# Mutating a minibinder against a Bacteroidota DUF2147 protein

Our starting design was a 72-residue minibinder with three helices, set against a DUF2147 domain-containing protein from Bacteroidota.

The target: MKNLFLSFALLLIASFTYAQEIKGKWLTDDGEAIVEIYQSGDKFNGKIVWLKDANDAQGKPLTDQENPDKSKRSKPLIGLLMLTDFKQNNGKWEGGKIYDPSEGKTYKCTMWLENGKLKVRGYVGMFYQTQTWTRK

The starting binder: QFDVKKFIKKSYLKFLKKMKKKKKKGYYPFNPELMIMAFIQEEFEKLKPDNEELKKKFEEDMKEFEEFMKKQ

Folding the sequences together gives this model.
């Protein structure tokens, strides 16, 4: 005898748990930043919530001074939107971008989970490099 | 005539100088290996290359450089 209600409930629980696995705080590969991933509708975004070295030599917060948009250059790096527009597709978060404020550059990006760690792959054309972030 | 590998090395060294200044200001690249590749690609495009053999050689040598730069 097959319990359809129990099978359906297990599928719902698994789907919910899987979607929440990338939400939360992640320490970058080099330990210099924590990025918090959150969901807005069908999109996943991420913001810098901590920096190991958050201030300049004068004790003022580091700002987005390399941003190509001059009107954004005075904004602090903490709180800055770093990950944008990722959509979940079969165990990957795709179609998104990662912004690196050290150069003011944005890269196409794909993310996925391996052994509880977040793989963050940035692209330049056909070339790519993958970082591993750890949950905090 | 044009030495693509020498160009890549020269561009890489130029990038390292640039990043040393940024790090002194407290700015650390998220993915320095990816940034190096982006910088070299941008430097190559500044030459406005119009020779398909040159472009193909660049892609081949950049694939070699990519493998060198990849994390395990």
């Amino acid at each position: 005898m097959k319990n359809l209600f129990l099978s359906f409930a297990l599928l719902l629980i698994a789907s919910f748990t899987y979607a929440q696995e990338i939400k939360g705080k992640w320490l970058t590969d080099d330990g210099e930043a924590i990025v918090e991933i959150y969901q807005s509708g069908d999109k996943f975004n991420g913001k810098i919530v901590w920096l190991k070295d958050a201030n300049d030599a004068q004790g003022k917060p580091l700002t987005d001074q390399e941003n190509p948009d001059k009107s954004k250059r005075s904004k602090p790096l903490i709180g800055l939107l770093m990950l944008t527009d990722f959509k979940q597709n079969n165990g990957k978060w795709e179609g998104g971008k990662i912004y690196d404020p050290s150069e003011g550059k944005t890269y196409k990006c794909t993310m996925w989970l391996e052994n509880g760690k977040l793989k963050v792959r940035g692209y330049v054309g056909m070339f790519y490099q993958t970082q591993t972030w750890t949950r905090k | 005539q044009f030495d693509v590998k020498k160009f890549i090395k020269k561009s890489y060294l130029k990038f390292l100088k640039k990043m040393k200044k940024k790090k002194k200001k407290g700015y650390y690249p998220f993915n320095p290996e990816l940034m190096i590749m982006a910088f070299i690609q941008e430097e190559f495009e500044k030459l406005k290359p119009d020779n398909e053999e040159l472009k193909k050689k660049f892609e081949e040598d950049m694939k070699e450089f990519e493998e060198f730069m990849k994390k395990q």

All structures and binding effects here were computed, and would need experiments to confirm them.

The binder's second helix lay across the target's strands, with Leu34 among target Tyr107, Gly122, Tyr123, Val124, Tyr128 and Gln129. In the preceding loop, binder Tyr27 reached target Leu62 and Leu77, while binder Phe30 met target Met82 and Ile98. Binder Lys18 and Lys22 paired with target Glu103, and the third helix covered target Phe127.

Each round began from the template, the best design so far, and its mutations were carried forward only if the prediction improved.

## Round 1: Y27Q+L34Y+M35Y

The predicted effect of Y27Q+L34Y+M35Y was much weaker binding. The binder lost an aromatic ring from its loop and gained two bulky ones on its second helix. No reliable pose emerged, so we could not tell which change hurt.

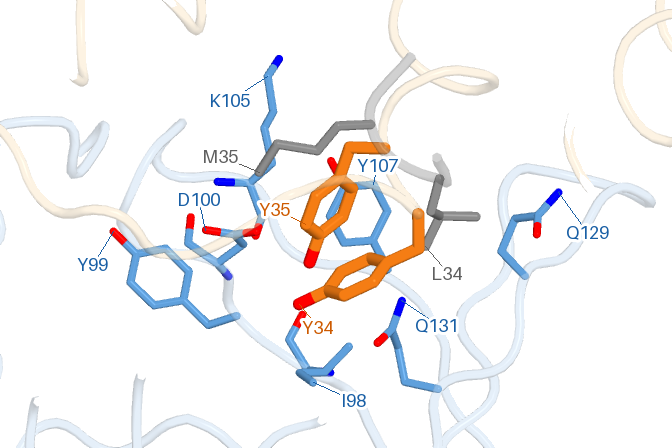
L34Y+M35Y laid onto the earlier pose, with old side chains gray, new ones orange and target residues, including Asp100 and Tyr107, blue. Here and below, any dashes link polar atoms that lie close in one sampled model; some don't hold up in repeat predictions, and the text doesn't count them.

## Round 2: P29L

For P29L, the computed call was worse. Binder Pro29 had only grazed the target, whereas leucine lay against target Met82, Ile98 and Asp100. But the binder moved, and its Lys18 lost the salt bridge to target Glu103. Making room for leucine may have cost more than it returned.

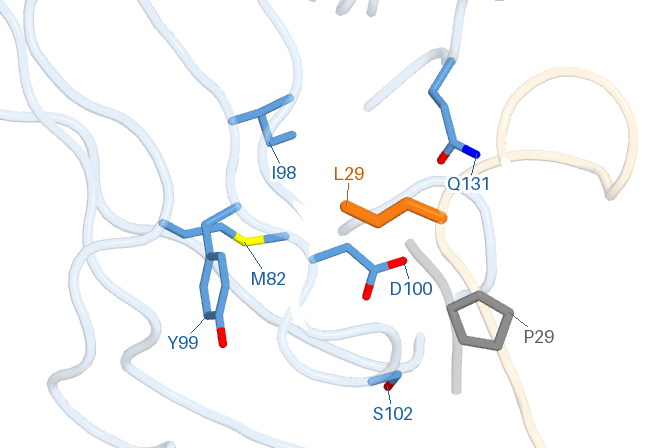
P29L beside target Met82, Ile98, Asp100 and Gln131.

## Round 3: K70V

The predicted consequence of K70V for complex formation was a large loss. Lys70, on the binder's third helix, had hydrogen-bonded to target Tyr128 and leaned on target Gln129. Valine, short and nonpolar, kept no lasting contact, and the binder shifted, taking its Tyr27 toward target Ala33 and Ile48.

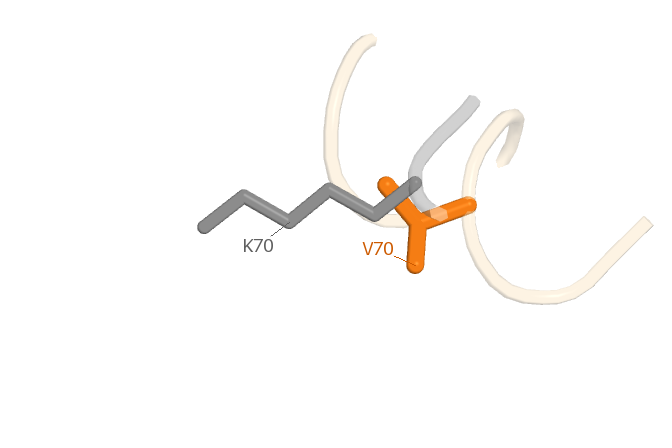
K70V, with the old binder laid onto the new pose.

## Round 4: Y27H+N31Q+L34V

Under Y27H+N31Q+L34V, the modelled interaction was strongly disfavoured. In a shifted pose, binder His27 traded tyrosine's broad contacts for target Pro101, and binder Gln31 lacked the hydrogen bond to target Gln131. Binder Val34 scarcely reached the strands, suggesting it was too short, though its share of the loss was not isolated.

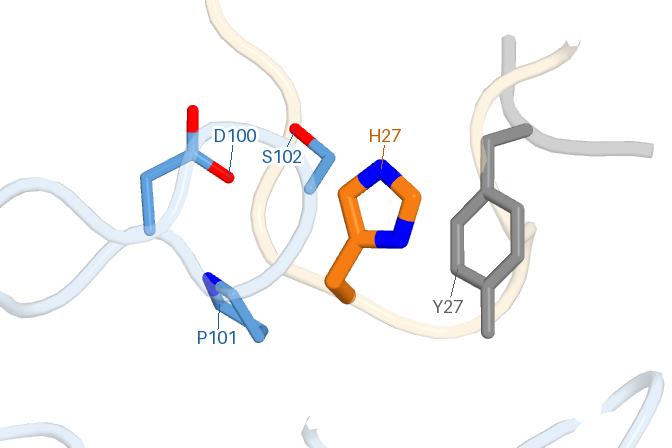
Y27H near target Asp100, Pro101 and Ser102, with the old binder laid onto the new pose.

## Round 5: E33D+K63T+K70H

E33D+K63T+K70H was predicted to underperform the template by a wide margin. The original helix residues had rested on target Gln129, Phe127 and Tyr128. Each replacement had less reach, a possible cause, but there was no dependable pose to check.

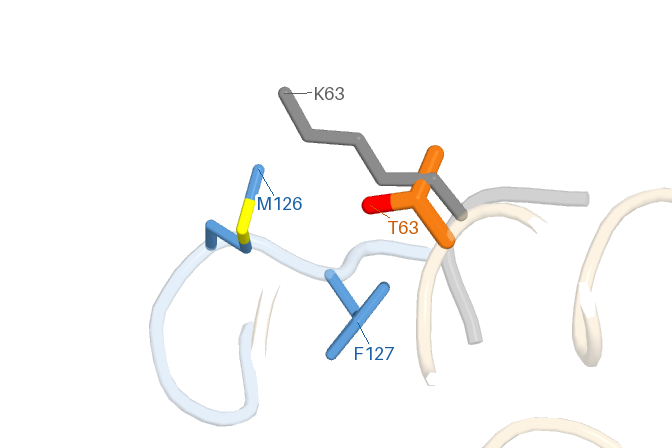
K63T beside target Met126 and Phe127.

## Round 6: L34S

L34S was expected to make binding much weaker. A small polar serine replaced the leucine nestled between target Tyr107 and Val124, and the binder could no longer be placed reliably. This single mutation suggested that the site needed nonpolar bulk.

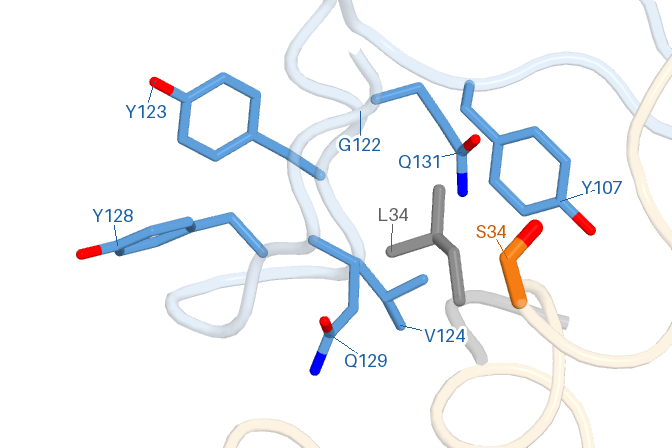
L34S laid onto the earlier pose, among target Tyr107, Val124 and Tyr128.

## Round 7: E59D

On E59D, the prediction came back far worse. Glu59, on the binder's third helix, had only brushed target Phe127, and aspartate kept its charge. Yet no convincing pose remained, which the contacts did not explain.

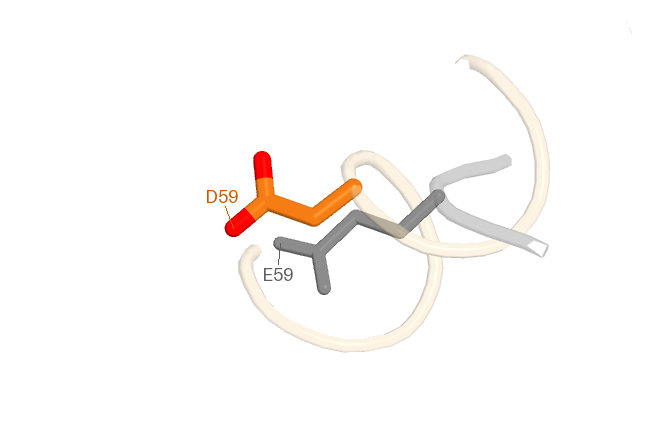
A close view of E59D on the binder.

## Round 8: K22E+K25G+Q41M

K22E+K25G+Q41M brought a large computed loss in complex formation, with no trustworthy pose. Binder Lys22 had formed salt bridges from the loop to target Glu66 and Glu103, so reversing its charge plausibly caused repulsion. Binder Lys25 and Gln41 had made little contact, but their mutations could also have contributed.

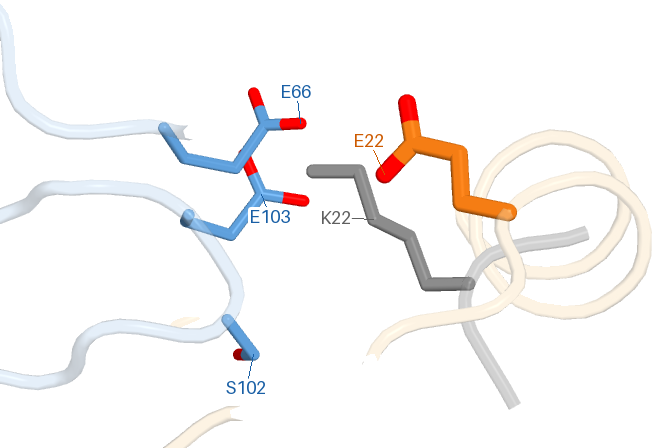
K22E laid onto the earlier pose, near target Glu66, Ser102 and Glu103.

## Round 9: N31E+M35Q+M37I

With N31E+M35Q+M37I, interaction was predicted to be disfavoured. Binder Gln35 gained hydrogen bonds to target Asp100 and Ser102, and binder Ile37 still met target Phe127. However, binder position 31 lost its hydrogen bond to target Gln131 and the pose moved. The new bonds apparently did not compensate.

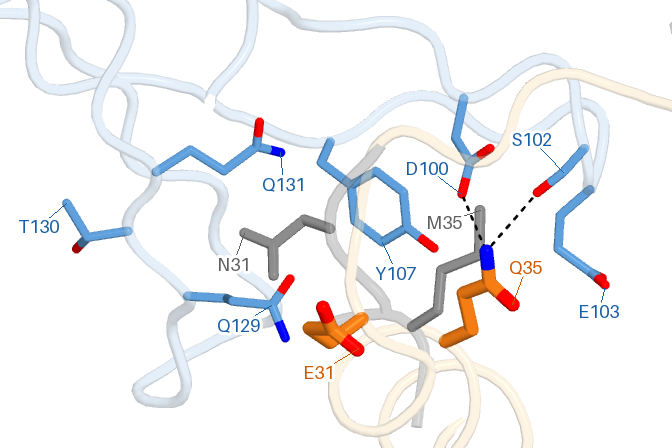
N31E+M35Q with target Asp100, Ser102, Gln129 and Gln131.

## Round 10: F30N+L34M+E66V

F30N+L34M+E66V fell far behind the template in the modelling, leaving the pose uncertain. Binder Phe30 had sat against target Met82, Ile98, Val120 and Trp133, a greasy patch probably ill suited to asparagine. The binder's Leu34 and its Glu66, which had touched target Phe127, changed too, so the cause stayed open.

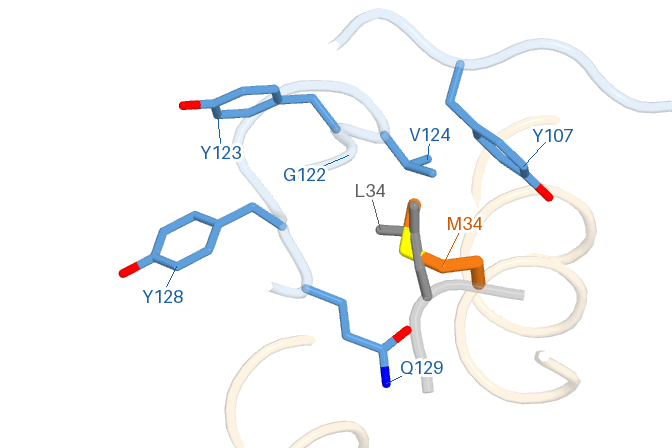
L34M among target Tyr107, Val124 and Tyr128.

## Round 11: L34F

The predicted effect of L34F was much stronger binding, and this variant became the template. Phenylalanine touched the same target residues as leucine, including Tyr107 and Gly122, and its broad ring probably filled the space over the glycine better.

The binder also resettled, its Tyr27 leaving target Leu62 for target Glu32, Ala33 and Ile48. Similar moves had accompanied losses in rounds 3 and 9, so that shift alone was an unlikely explanation.

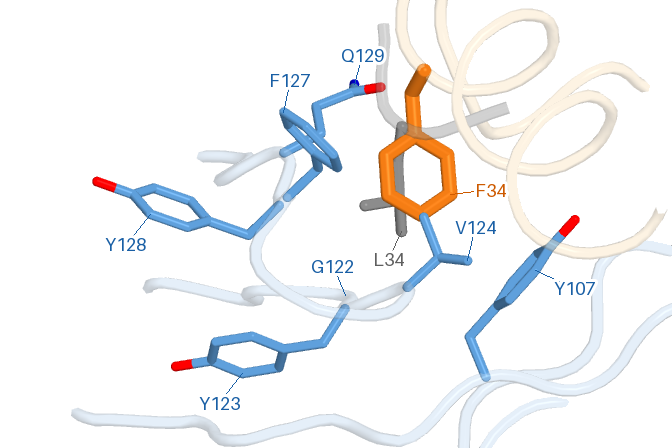
L34F among target Tyr107, Gly122, Val124 and Tyr128.

## Round 12: A38S+E42D+E66T

For A38S+E42D+E66T, the computed call was no real difference. Binder Ser38 added hydrogen bonds to target Lys105 and Tyr107, binder Asp42 kept the salt bridge to that lysine, and binder Thr66 largely let go of target Phe127. Gains and losses may have cancelled.

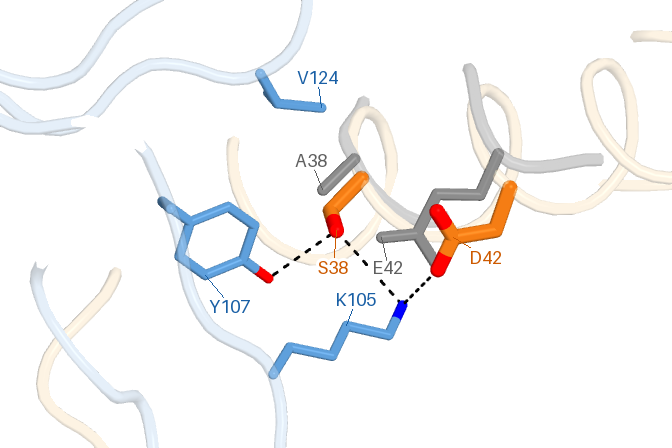
A38S+E42D beside target Lys105, Tyr107 and Val124.

## Round 13: G26A+Q41T+M69L

The predicted consequence of G26A+Q41T+M69L was a gain, and all three joined L34F in the template. Binder Ala26 only skimmed the target, binder Thr41 met target Val124 as glutamine had, and binder Leu69 made no stable contact. Alanine may have stiffened the loop, but the contacts offered no clear cause.

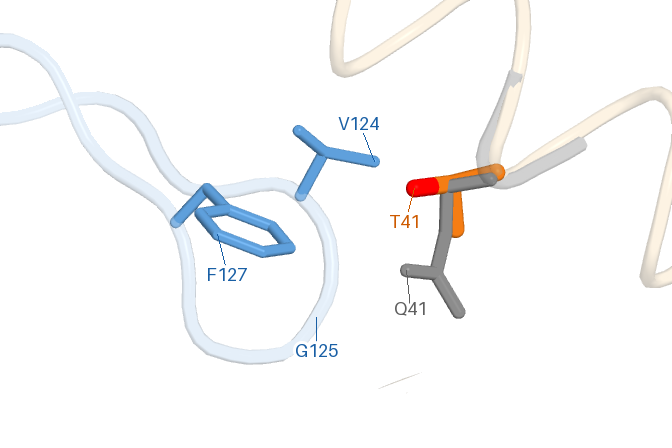
Q41T beside target Val124, Gly125 and Phe127.

## Round 14: M19G+Y27L+A38M

Under M19G+Y27L+A38M, the modelled interaction was heavily disfavoured. Binder Leu27 kept most of tyrosine's partners, and binder Met38 still met target Tyr107 and Val124. Yet the binder moved, and its Lys18 and Lys22 lost their salt bridges to target Glu103. Glycine may have loosened the first helix, or the larger Met38 may have displaced the second.

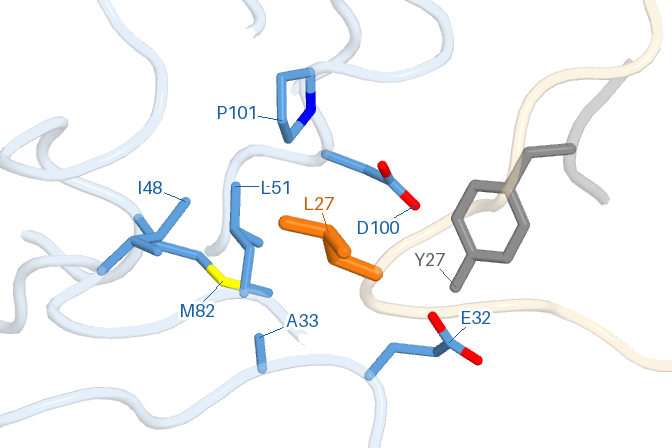
Y27L near target Ile48, Leu51 and Met82, with the old binder laid onto the new pose.

## Round 15: E42M

E42M roughly matched the template in predicted binding. This second-helix position exchanged a salt bridge with target Lys105 for nonpolar contact with target Tyr107, suggesting that the charge pair was replaceable.

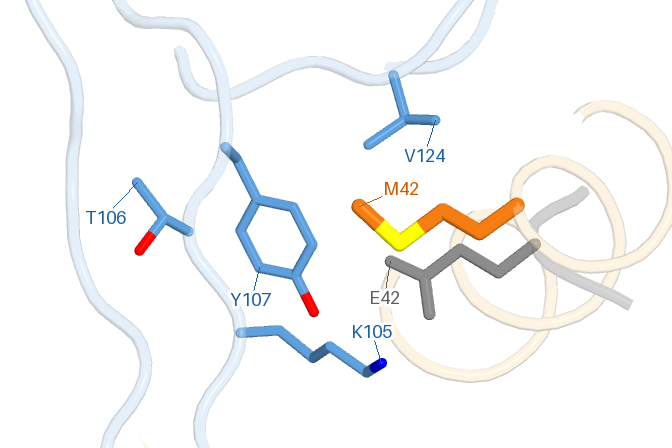
E42M beside target Lys105 and Tyr107.

## Round 16: T41D+E59I+K63M

T41D+E59I+K63M was expected to leave binding about as strong as before. Binder Asp41 stayed on target Val124 and binder Ile59 on target Met126, while binder position 63 switched from target Met126 to Phe127. These contacts seemed to tolerate quite different chemistry.

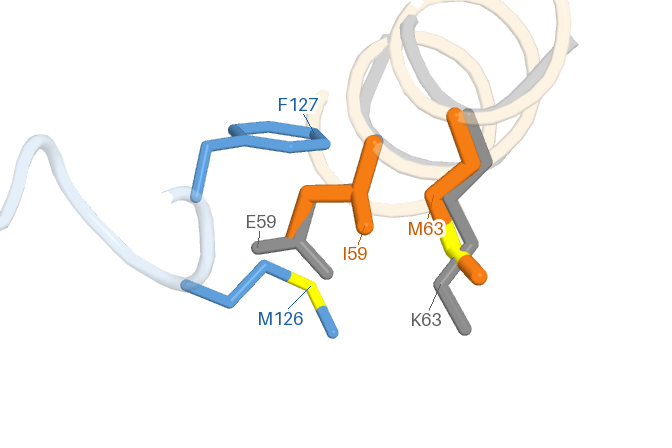
E59I+K63M beside target Met126 and Phe127.

## Round 17: K24N

On K24N, the prediction was essentially no difference. Lys24, in the binder's loop, had hardly reached target Gln65, and asparagine made no persistent contact. There was probably little to lose.

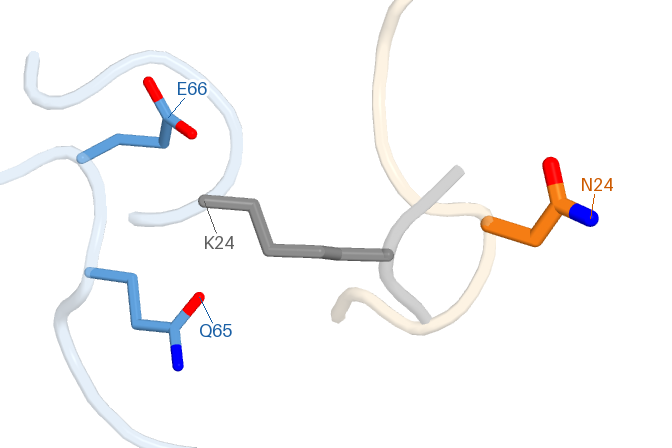
K24N near target Gln65 and Glu66.

## Round 18: F34Y+E42A+K63R

F34Y+E42A+K63R brought a computed loss in complex formation. Binder Tyr34 kept the ring's neighbours and hydrogen-bonded to the backbone of target Tyr123, while binder Arg63 spanned target Met126 and Phe127. But binder Ala42 gave up target Lys105, and the loop's Tyr27 and Phe30 shed contacts. Burying a hydroxyl, or losing the salt bridge with nothing in its place, could have been responsible.

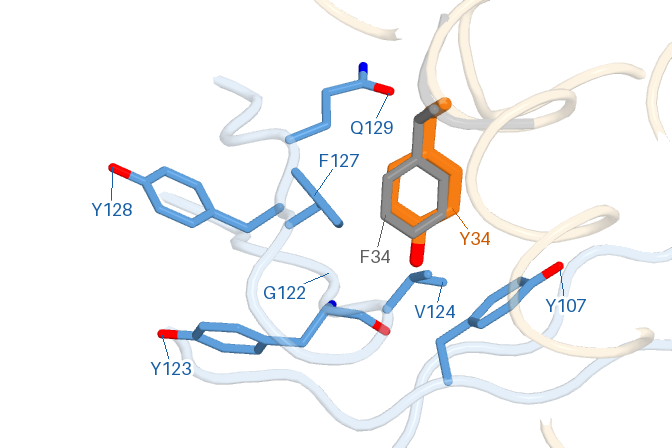
F34Y among target Tyr107, Tyr123 and Val124.

## Round 19: N31S

With N31S, the predicted interaction was largely unaffected. In the binder's loop, serine kept the backbone hydrogen bond to target Gln129 and replaced asparagine's packing there with a side-chain hydrogen bond, apparently an even trade.

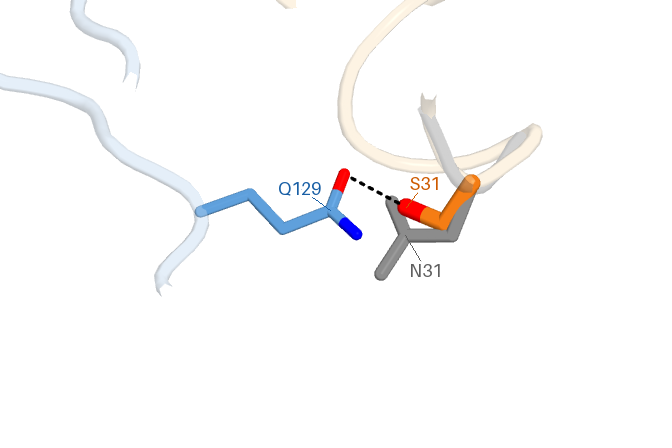
N31S beside target Gln129.

## The final design: G26A+L34F+Q41T+M69L

The best design came from round 13 and was predicted to bind far better than the start.

Its sequence: QFDVKKFIKKSYLKFLKKMKKKKKKAYYPFNPEFMIMAFITEEFEKLKPDNEELKKKFEEDMKEFEEFLKKQ

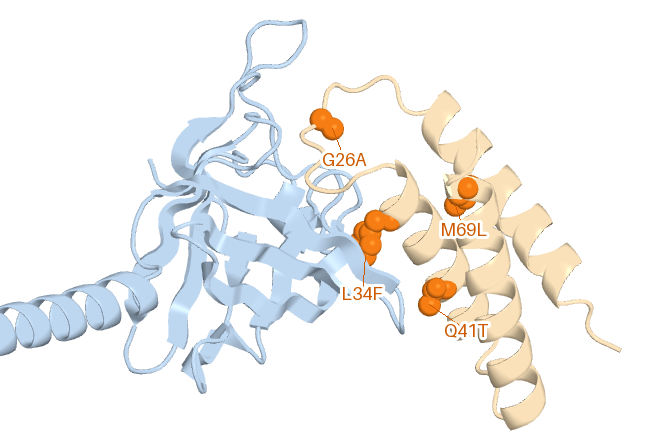
The final complex, with the target pale blue, the binder pale orange and side chains that differ from the start as orange spheres.

So what did this target want? Most clearly, the predictions favoured phenylalanine at binder position 34, against target Tyr107, Gly122 and Val124. It far outdid leucine, which far outdid serine. Tyrosine, valine and methionine appeared there only in losing combinations.

The favoured design also kept a loop of Tyr27, Pro29 and Phe30 over target Ile48, Met82 and Ile98, although only the proline was tested alone. Binder position 31 accepted a small polar residue at target Gln129, and binder Lys18 and Lys22 supplied positive charge for target Glu103. Binder Met37 and Met62 covered target Phe127, while binder position 42 took either glutamate or methionine.

The predictions argued against shrinking binder position 34, putting leucine at 29 and, less certainly, placing an acid at 22 or removing the loop's rings. They also counselled care on the third helix, where E59D and K70V each cost the starting design heavily.